Engineer: The target is an archaeal YkgJ family cysteine cluster protein, or possibly one domain of it, and the binder is a 63-residue minibinder.

Target: MKFECLKCGSCCRDKRTIVTLTHRDIIRLAEATGMNEKELVRNILVFYQCDESAERLLAFPSIETYRGKAVLGLRKREDGSCVFLNNNLCSIYPSRPMTCRTFPFTFSIQDGWLRYGVATRAKDLCLGLGKGREVDEKSLAEIGWKAAAEIKEYFRITSLWKRATQSGVPAIPELIIKLLLYSRSGEKLTVTR

Starting binder: MLEEILKEISKELNIPLEELKKKLRKGNVDGEKFYAAYFVKKGYFYFVFIDENGDVEIIKLKL

The predicted pose of the binder on its target:
């Protein structure tokens, strides 16, 4: 399978795509932009409300908000393009969310094995499919395992957050983003017996 | 066992034991039972989570 990113901007313009984000993506975005949690929520993050069937179709962990379950993703401009698209290039290209870094490829773990494929929409969106050199399967596997690991870690955090909201913690966007940014510090306290 | 765990959390977070007990709630998410509490102290948000095995996770977020 051949692939080369032509930096054409097509995936960044697709109105149908939600660029889903894990806590690791939020951390990388905060570092790249210098934004605090309030600025992130105002300028680049969106909680896309979803029901259970949308959650299954995305195959991505939802997070509880005061308005119900949502998937955290990148903000789009009025024309439907990604907030970071500038002159056909992502303005944060080195710090792109994992979904953008792995596009057009998809990954899943099946019986302890990493499986990869091509996103259904990529054949119409990604001009780089079939271009350039044969994909280095070792490099693809390395980033695929990293992507899977980040989603697994994110699922644990969203599960903990679900317990917090059930216990009465206010599910407001700022506090949610503080939690996601906090995960990079590893300041979990364990009472040892 | 729960009482001993709460005493340790009270000491670690410098919150009166009786206040911690008042904030403690039982929960059940997807069949998983737990105890949890949250509070704000000196500019920090605290969330305390105790699973059914007695394992504790404490999250401290600067506000």
């Amino acid at each position: 399978m051949k692939f080369e990113c032509l930096k054409c901007g097509s995936c960044c313009r697709d109105k149908r795509t939600i660029v889903t984000l894990t806590h690791r993506d939020i951390i990388r975005l905060a570092e790249a932009t210098g934004m605090n949690e309030k600025e992130l929520v105002r300028n680049i993050l969106v909680f896309y409300q979803c029901d259970e069937s949308a959650e299954r179709l995305l195959a991505f962990p939802s997070i509880e908000t005061y308005r119900g379950k949502a998937v955290l993703g990148l903000r789009k401009r009025e024309d439907g393009s990604c907030v970071f698209l500038n002159n056909n290039l992502c303005s944060i290209y080195p710090s792109r969310p994992m979904t953008c870094r792995t596009f057009p490829f998809t990954f899943s773990i099946q019986d302890g094995w990493l499986r990869y494929g091509v996103a259904t929409r990529a054949k119409d969106l990604c001009l780089g499919l079939g271009k350039g050199r044969e994909v280095d399967e070792k490099s693809l596997a390395e980033i695929g395992w990293k992507a899977a690991a980040e989603i697994k870690e994110y699922f644990r955090i969203t599960s903990l957050w679900k317990r917090a909201t059930q216990s009465g913690v206010p599910a407001i966007p700022e506090l949610i983003i503080k939690l996601l940014l906090y995960s990079r510090s590893g300041e979990k306290l364990t009472v040892t017996r | 066992m729960l009482e001993e765990i709460l005493k340790e959390i009270s000491k670690e977070l410098n919150i009166p034991l009786e206040e911690l007990k008042k904030k403690l709630r039982k929960g059940n998410v997807d069949g998983e039972k737990f105890y949890a509490a949250y509070f704000v102290k000196k500019g920090y948000f605290y969330f305390v989570f105790i699973d059914e095995n007695g394992d504790v996770e404490i999250i401290k977020l600067k506000l």

Where do they meet?

Analyst: The binder's sheet covers target helices bearing Leu160, Arg163 and Leu179, while its fourth strand pairs with the target strand around Leu189. All structures here are computed, and every verdict on binding comes from a prediction, not a measurement. Each round modifies the template, the best design so far.

Engineer: What happens to binding with binder arginine 25 to tyrosine, glutamate 57 to lysine and isoleucine 58 to glutamate?

Analyst: Predicted binding gets much weaker, with no reliable placement of the binder. In the template, Glu57 forms salt bridges with target Arg156 and Lys188, which lysine would probably repel. Ile58 lies against target Leu189, a poor neighbour for a charge.

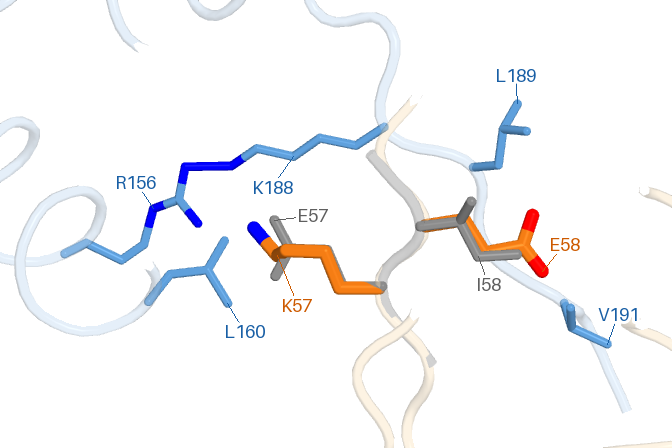
Glutamate 57 to lysine and isoleucine 58 to glutamate, overlaid on the earlier pose near target Arg156, Lys188 and Leu189, with old side chains gray, new ones orange and target residues blue. Only one of the repeated predictions is pictured each time, with dashes for its possible hydrogen bonds; some don't hold up in repeat predictions, and the text doesn't count them.

Engineer: Which way does binding move with valine 29 to leucine and phenylalanine 34 to tyrosine?

Analyst: Downward, in the prediction. Leu29 still rests on target Lys162 and Arg163, and Tyr34 adds a hydrogen bond to target Gln166. Binder Ile59 loses target Tyr182, but the contacts don't clearly explain the decline.

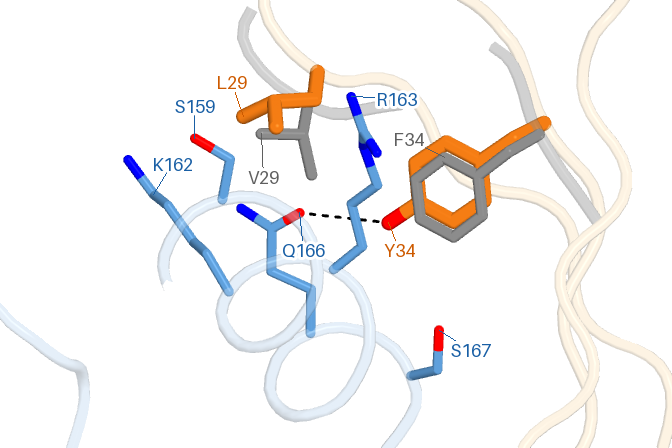
Valine 29 to leucine and phenylalanine 34 to tyrosine, beside target Lys162, Arg163 and Gln166.

Engineer: Before I order methionine 1 to alanine, phenylalanine 47 to tyrosine and glutamate 57 to tyrosine, do they hurt binding?

Analyst: Yes, predicted binding suffers badly, and the pose is uncertain. Phe47 sits among target Leu160, Ala164 and Val169, where a hydroxyl may be hard to bury. Tyr57 also gives up the charge behind the salt bridges.

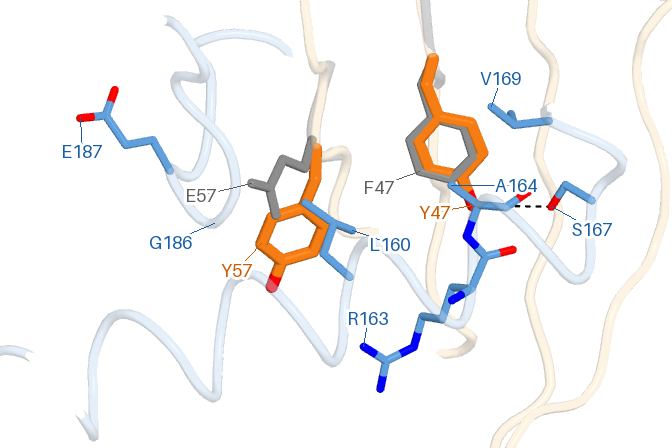
Phenylalanine 47 and glutamate 57, each to tyrosine, near target Leu160, Ala164, Val169 and Glu187.

Engineer: Should glutamate 57 to valine, isoleucine 58 to phenylalanine and leucine 61 to valine enhance or reduce affinity?

Analyst: They are expected to reduce it sharply, leaving no dependable pose. All lie on the pairing strand. Valine cannot form Glu57's salt bridges, and may be too short to replace Leu61 against target Lys178, Leu179 and Tyr182.

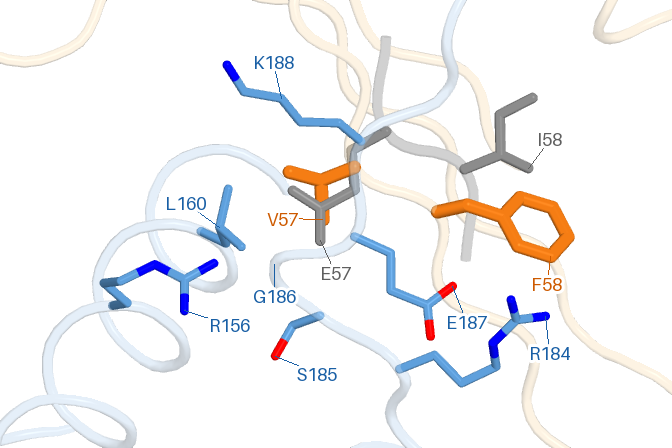
Glutamate 57 to valine and isoleucine 58 to phenylalanine, near target Arg156, Glu187 and Lys188.

Engineer: Would it bind better or worse after glutamate 4 to leucine, isoleucine 5 to methionine and leucine 63 to phenylalanine?

Analyst: Far worse, by prediction, with no convincing complex. Leucine removes Glu4's salt bridge to target Arg193, but the other positions only graze the target, so the size of the loss is hard to explain.

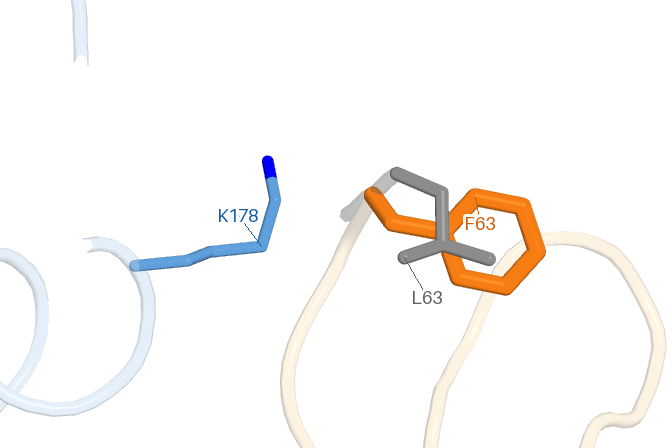
Leucine 63 to phenylalanine, beside target Lys178.

Engineer: Would glutamate 8 to tyrosine, valine 29 to glutamine and alanine 36 to arginine disrupt binding?

Analyst: Yes, modelled binding is severely disrupted and the placement is unclear. Glu8 meets target Val191, Val29 leans on target Lys162 and Arg163, and Ala36 brushes target Ser167. Each replacement is larger, so crowding is plausible.

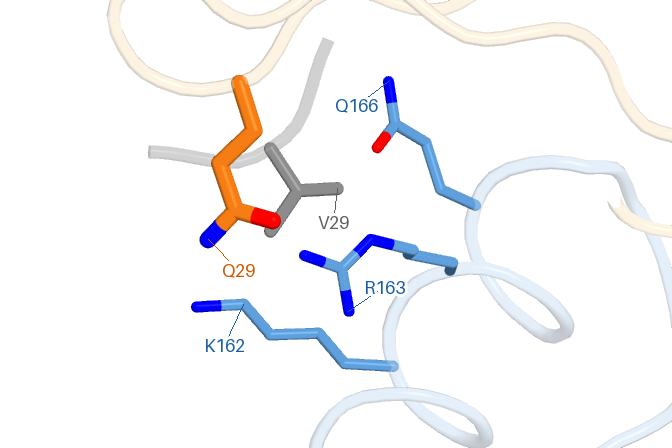
Valine 29 to glutamine, overlaid on the earlier pose near target Lys162, Arg163 and Gln166.

Engineer: What happens if we go with glutamate 8 to aspartate and tyrosine 38 to histidine?

Analyst: Predicted binding improves, and this becomes the template. Asp8 trades contact with target Val191 for a salt bridge to Arg193. His38 leaves target Pro170 but hydrogen-bonds to the backbone of Ser167 as well as Gly168, suggesting the smaller ring suits that turn. Binder Lys60 also gains backbone pairing with target Glu187. Either substitution could be responsible.

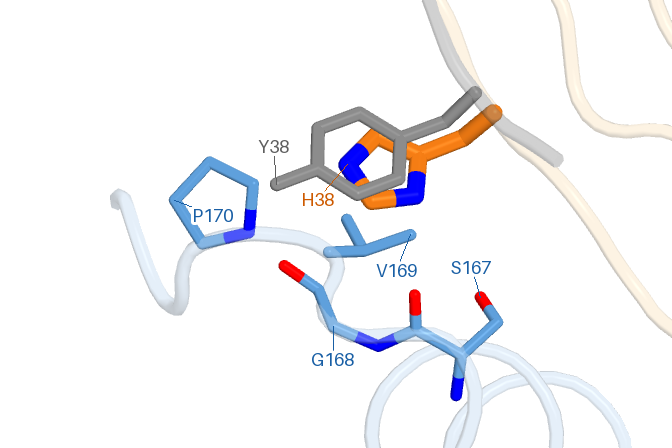
Tyrosine 38 to histidine, beside target Ser167, Gly168, Val169 and Pro170.

Engineer: In which direction do aspartate 8 to alanine, phenylalanine 47 to methionine and leucine 61 to phenylalanine take binding?

Analyst: Upward, according to the prediction, so all are carried forward. Phe61 keeps target Lys178, Leu179 and Tyr182 and also reaches Leu175, perhaps filling that patch better. Met47 touches its hydrophobic surroundings more lightly than phenylalanine. Ala8 drops the new salt bridge, which is evidently dispensable in this combination.

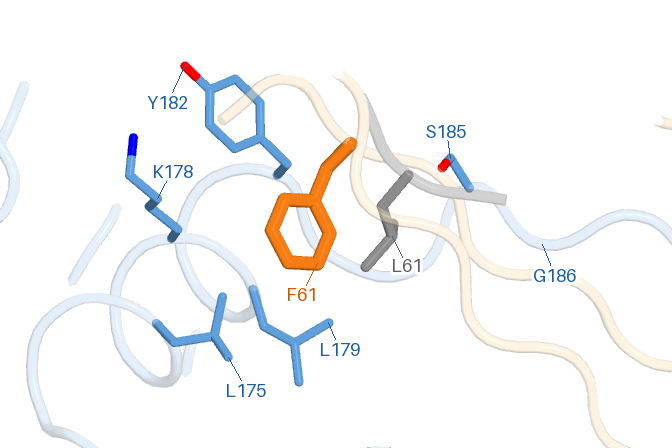
Leucine 61 to phenylalanine, among target Leu175, Lys178, Leu179 and Tyr182.

Engineer: Is binding hurt by isoleucine 5 to tyrosine, methionine 47 to alanine and isoleucine 58 to threonine?

Analyst: Yes, heavily, in the prediction. Tyr5 gains a hydrogen bond to target Arg193, but Ala47 has no lasting contact, and Thr58 loses both packing on target Leu189 and backbone pairing with Glu187. Lost hydrophobic bulk may outweigh the gain.

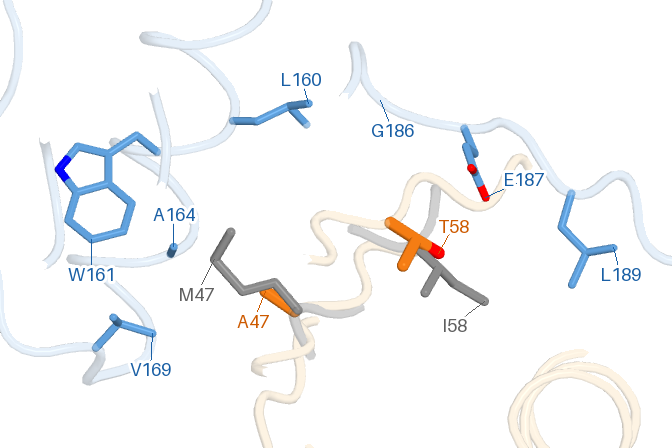
Isoleucine 58 to threonine and methionine 47 to alanine, near target Leu160, Ala164, Glu187 and Leu189.

Engineer: Are glutamate 12 to histidine, asparagine 28 to valine and leucine 63 to glutamate affinity-enhancing or affinity-reducing?

Analyst: Expected to be enhancing, and they join the template. Glu12 sits near the like charge of target Glu187, whereas His12 hydrogen-bonds to it and still contacts Leu189. That relief is the likeliest cause, though it isn't isolated. Val28 keeps the backbone hydrogen bond to target Gln166, and Glu63 stays peripheral.

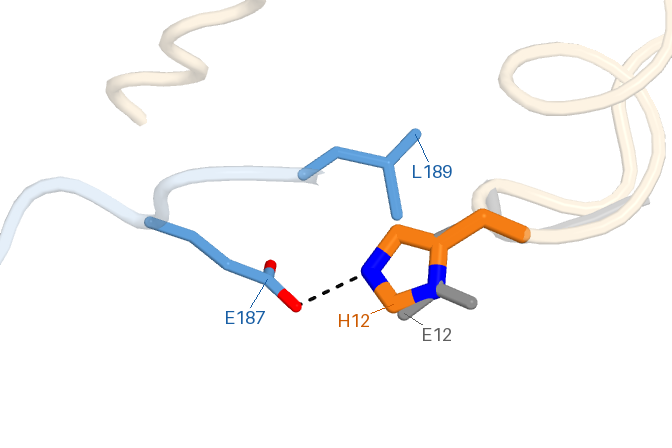
Glutamate 12 to histidine, beside target Glu187 and Leu189.

Engineer: Better or worse after glycine 27 to histidine and methionine 47 to tryptophan?

Analyst: Much worse, the prediction says. His27 meets target Ser167, and Trp47 trades Leu179 for Arg163, Ala164, Val169 and a hydrogen bond to Ser167. Meanwhile binder Val28 loses its bond to target Gln166, and Val29 leaves Lys162. The added bulk may displace the first strand.

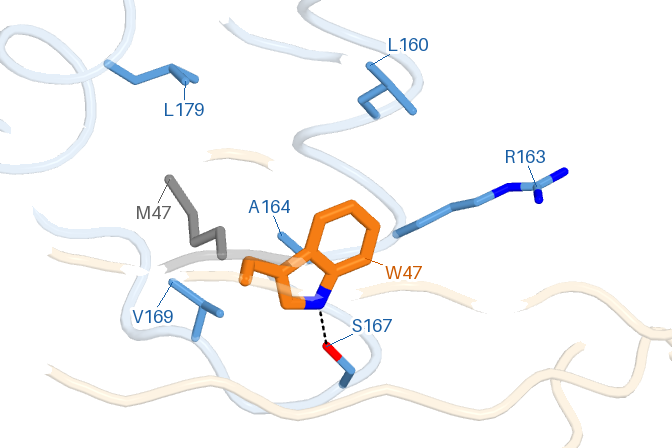
Methionine 47 to tryptophan, near target Arg163, Ala164, Ser167, Val169 and Leu179.

Engineer: Would glutamate 4 to proline, phenylalanine 49 to leucine and valine 56 to serine disturb binding?

Analyst: Yes, computed binding falls steeply. Leu49 keeps target Leu160 and Arg163 but misses Ala164, and binder Glu32 loses its salt bridge to Arg163. Ser56 retains backbone pairing with target Leu189 but swaps packing for another hydrogen bond. Proline may also strain the binder's helix.

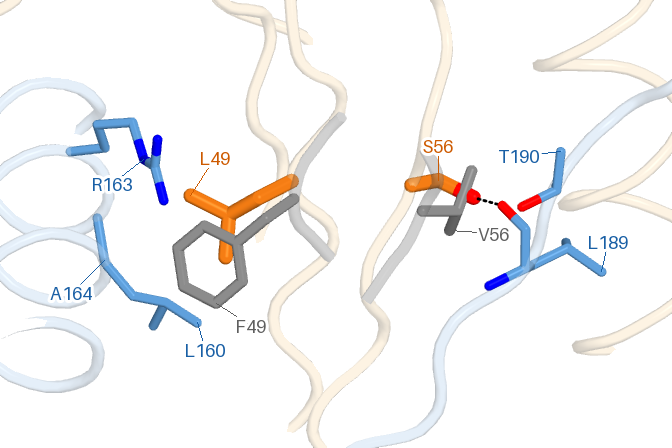
Phenylalanine 49 to leucine and valine 56 to serine, near target Leu160, Arg163, Ala164 and Leu189.

Engineer: What comes of glutamate 32 to alanine with glutamate 57 to lysine?

Analyst: Predicted binding gets much weaker. Ala32 loses the salt bridge to target Arg163, and Lys57 loses the one to Arg156. This basic face appears to need acidic partners.

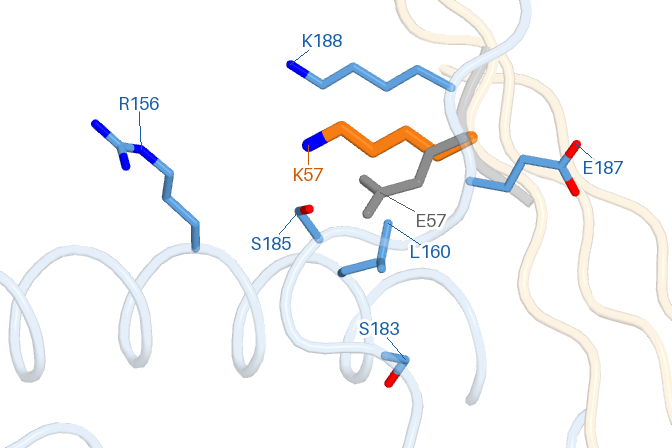
Glutamate 57 to lysine, near target Arg156, Glu187 and Lys188.

Engineer: Which way does it go with phenylalanine 49 to alanine and isoleucine 58 to methionine?

Analyst: Steeply downward, as modelled. Ala49 hardly reaches target Leu160 and Arg163, and binder Glu32's salt bridge disappears again, so the ring may help position Arg163. Met58 contacts target Leu189 but loses backbone pairing with Glu187.

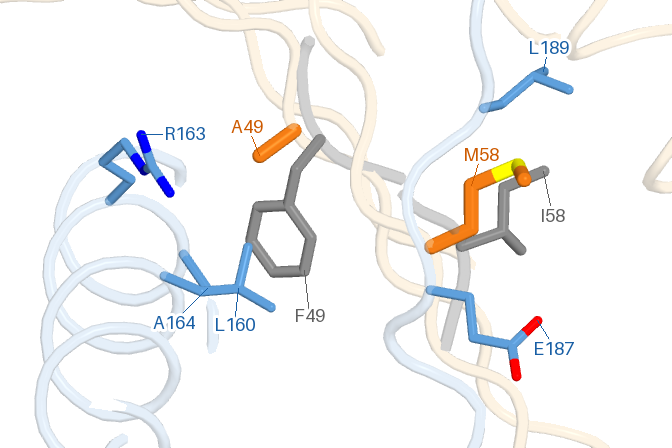
Isoleucine 58 to methionine and phenylalanine 49 to alanine, near target Leu160, Arg163, Glu187 and Leu189.

Engineer: Before I order valine 28 to isoleucine, phenylalanine 34 to arginine and valine 56 to isoleucine, is there any harm to binding?

Analyst: Yes, predicted binding suffers greatly, with no trustworthy pose. Phe34 lies against target Arg163 and Gln166, so arginine would bring like charges together. That seems a likelier cause than the conservative isoleucine substitutions.

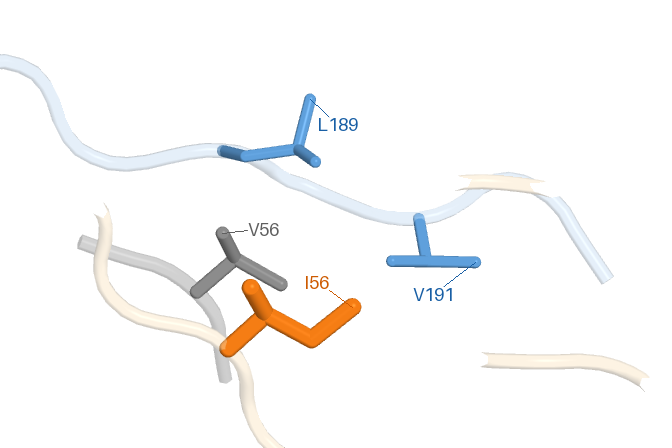
Valine 56 to isoleucine, beside target Leu189 and Val191.

Engineer: Would valine 28 to phenylalanine, phenylalanine 49 to leucine and glutamate 57 to leucine raise or lower affinity?

Analyst: They are expected to lower it greatly. Phe28 loses the backbone bond to target Gln166, and Leu49 again misses Ala164. Leu57 finds target Leu160 and Gly186, which apparently doesn't compensate for these losses and the missing Arg156 salt bridge.

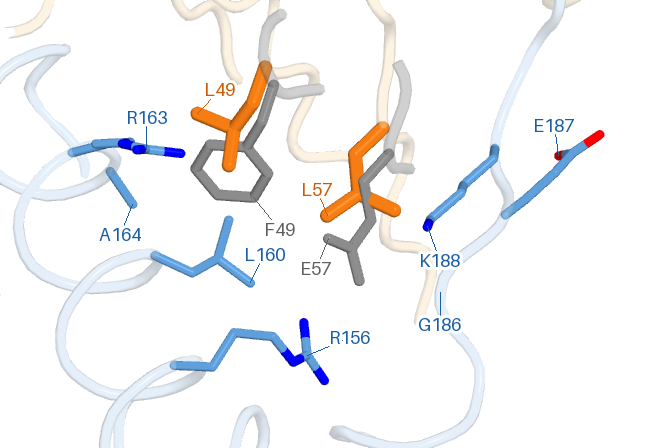
Glutamate 57 and phenylalanine 49, each to leucine, near target Arg156, Leu160, Arg163 and Ala164.

Engineer: Is binding better or worse with valine 29 to alanine, aspartate 30 to tyrosine and glutamate 63 to arginine?

Analyst: Worse, in the prediction. Ala29 gives up close contact with target Lys162 and Arg163. Tyr30 lies against target Phe155, Ser159 and Lys162 but forfeits the salt bridge to that lysine. Arg63 remains marginal, so the other losses probably matter more.

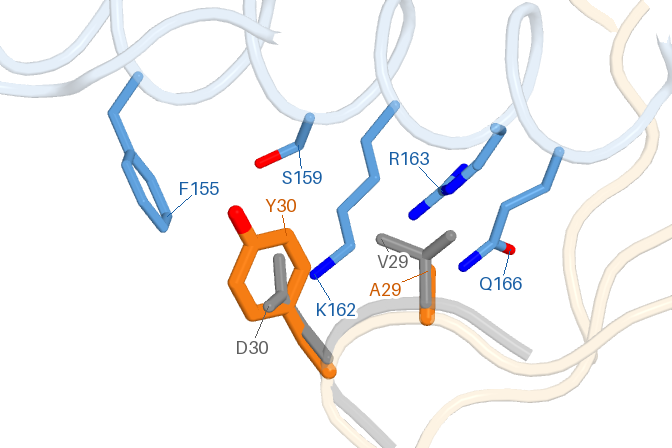
Aspartate 30 to tyrosine and valine 29 to alanine, near target Phe155, Ser159, Lys162 and Arg163.

Engineer: Would phenylalanine 45 to methionine and valine 56 to isoleucine disrupt binding?

Analyst: No, predicted binding looks about the same, and the template stays. Met45 still covers target Val169, and Ile56 keeps its packing and backbone pairing with Leu189. This supports suspecting Arg34 in the earlier round containing Ile56.

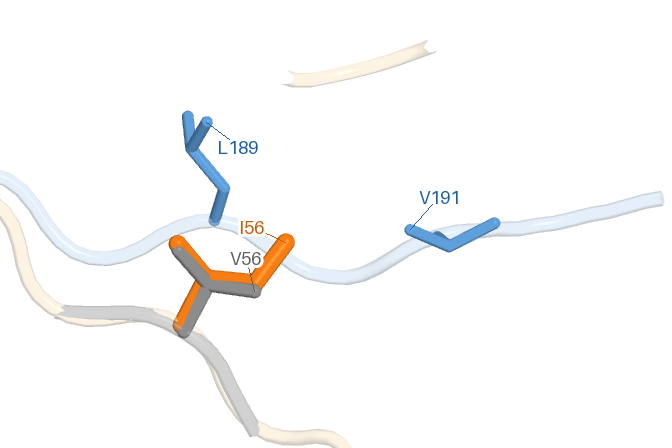
Valine 56 to isoleucine, with target Leu189 and Val191.

Engineer: Which design is best overall?

Analyst: The current template, carrying Ala8, His12, Val28, His38, Met47, Phe61 and Glu63. Its predicted binding is far better than the start's, with a confidently modelled interface.

Final binder: MLEEILKAISKHLNIPLEELKKKLRKGVVDGEKFYAAHFVKKGYFYMVFIDENGDVEIIKFKE

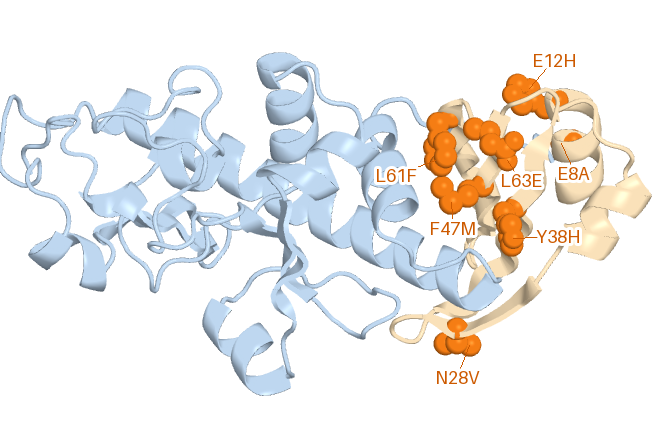
The final complex, with the target pale blue, the binder pale orange and side chains that differ from the start as orange spheres.

Engineer: So what does this target want?

Analyst: The predictions favor acidic binder residues at 30, 32 and 57, facing target Lys162, Arg163 and Arg156, and histidine over an acid at 12, beside Glu187. They favor phenylalanine at 34 and 49 against Arg163, valine at 29, and histidine at 38 by the Gly168 turn. The hydrophobic patch from target Val169 to Tyr182 suits phenylalanine or methionine at 45, methionine at 47, isoleucine at 59 and phenylalanine at 61. Strand pairing goes with valine or isoleucine at 56 and isoleucine at 58.

They argue against positive charge at 34 or 57, removing those acids, shrinking 49, and alanine, tyrosine or tryptophan at 47. Because the substitutions come in groups, each preference remains an inference.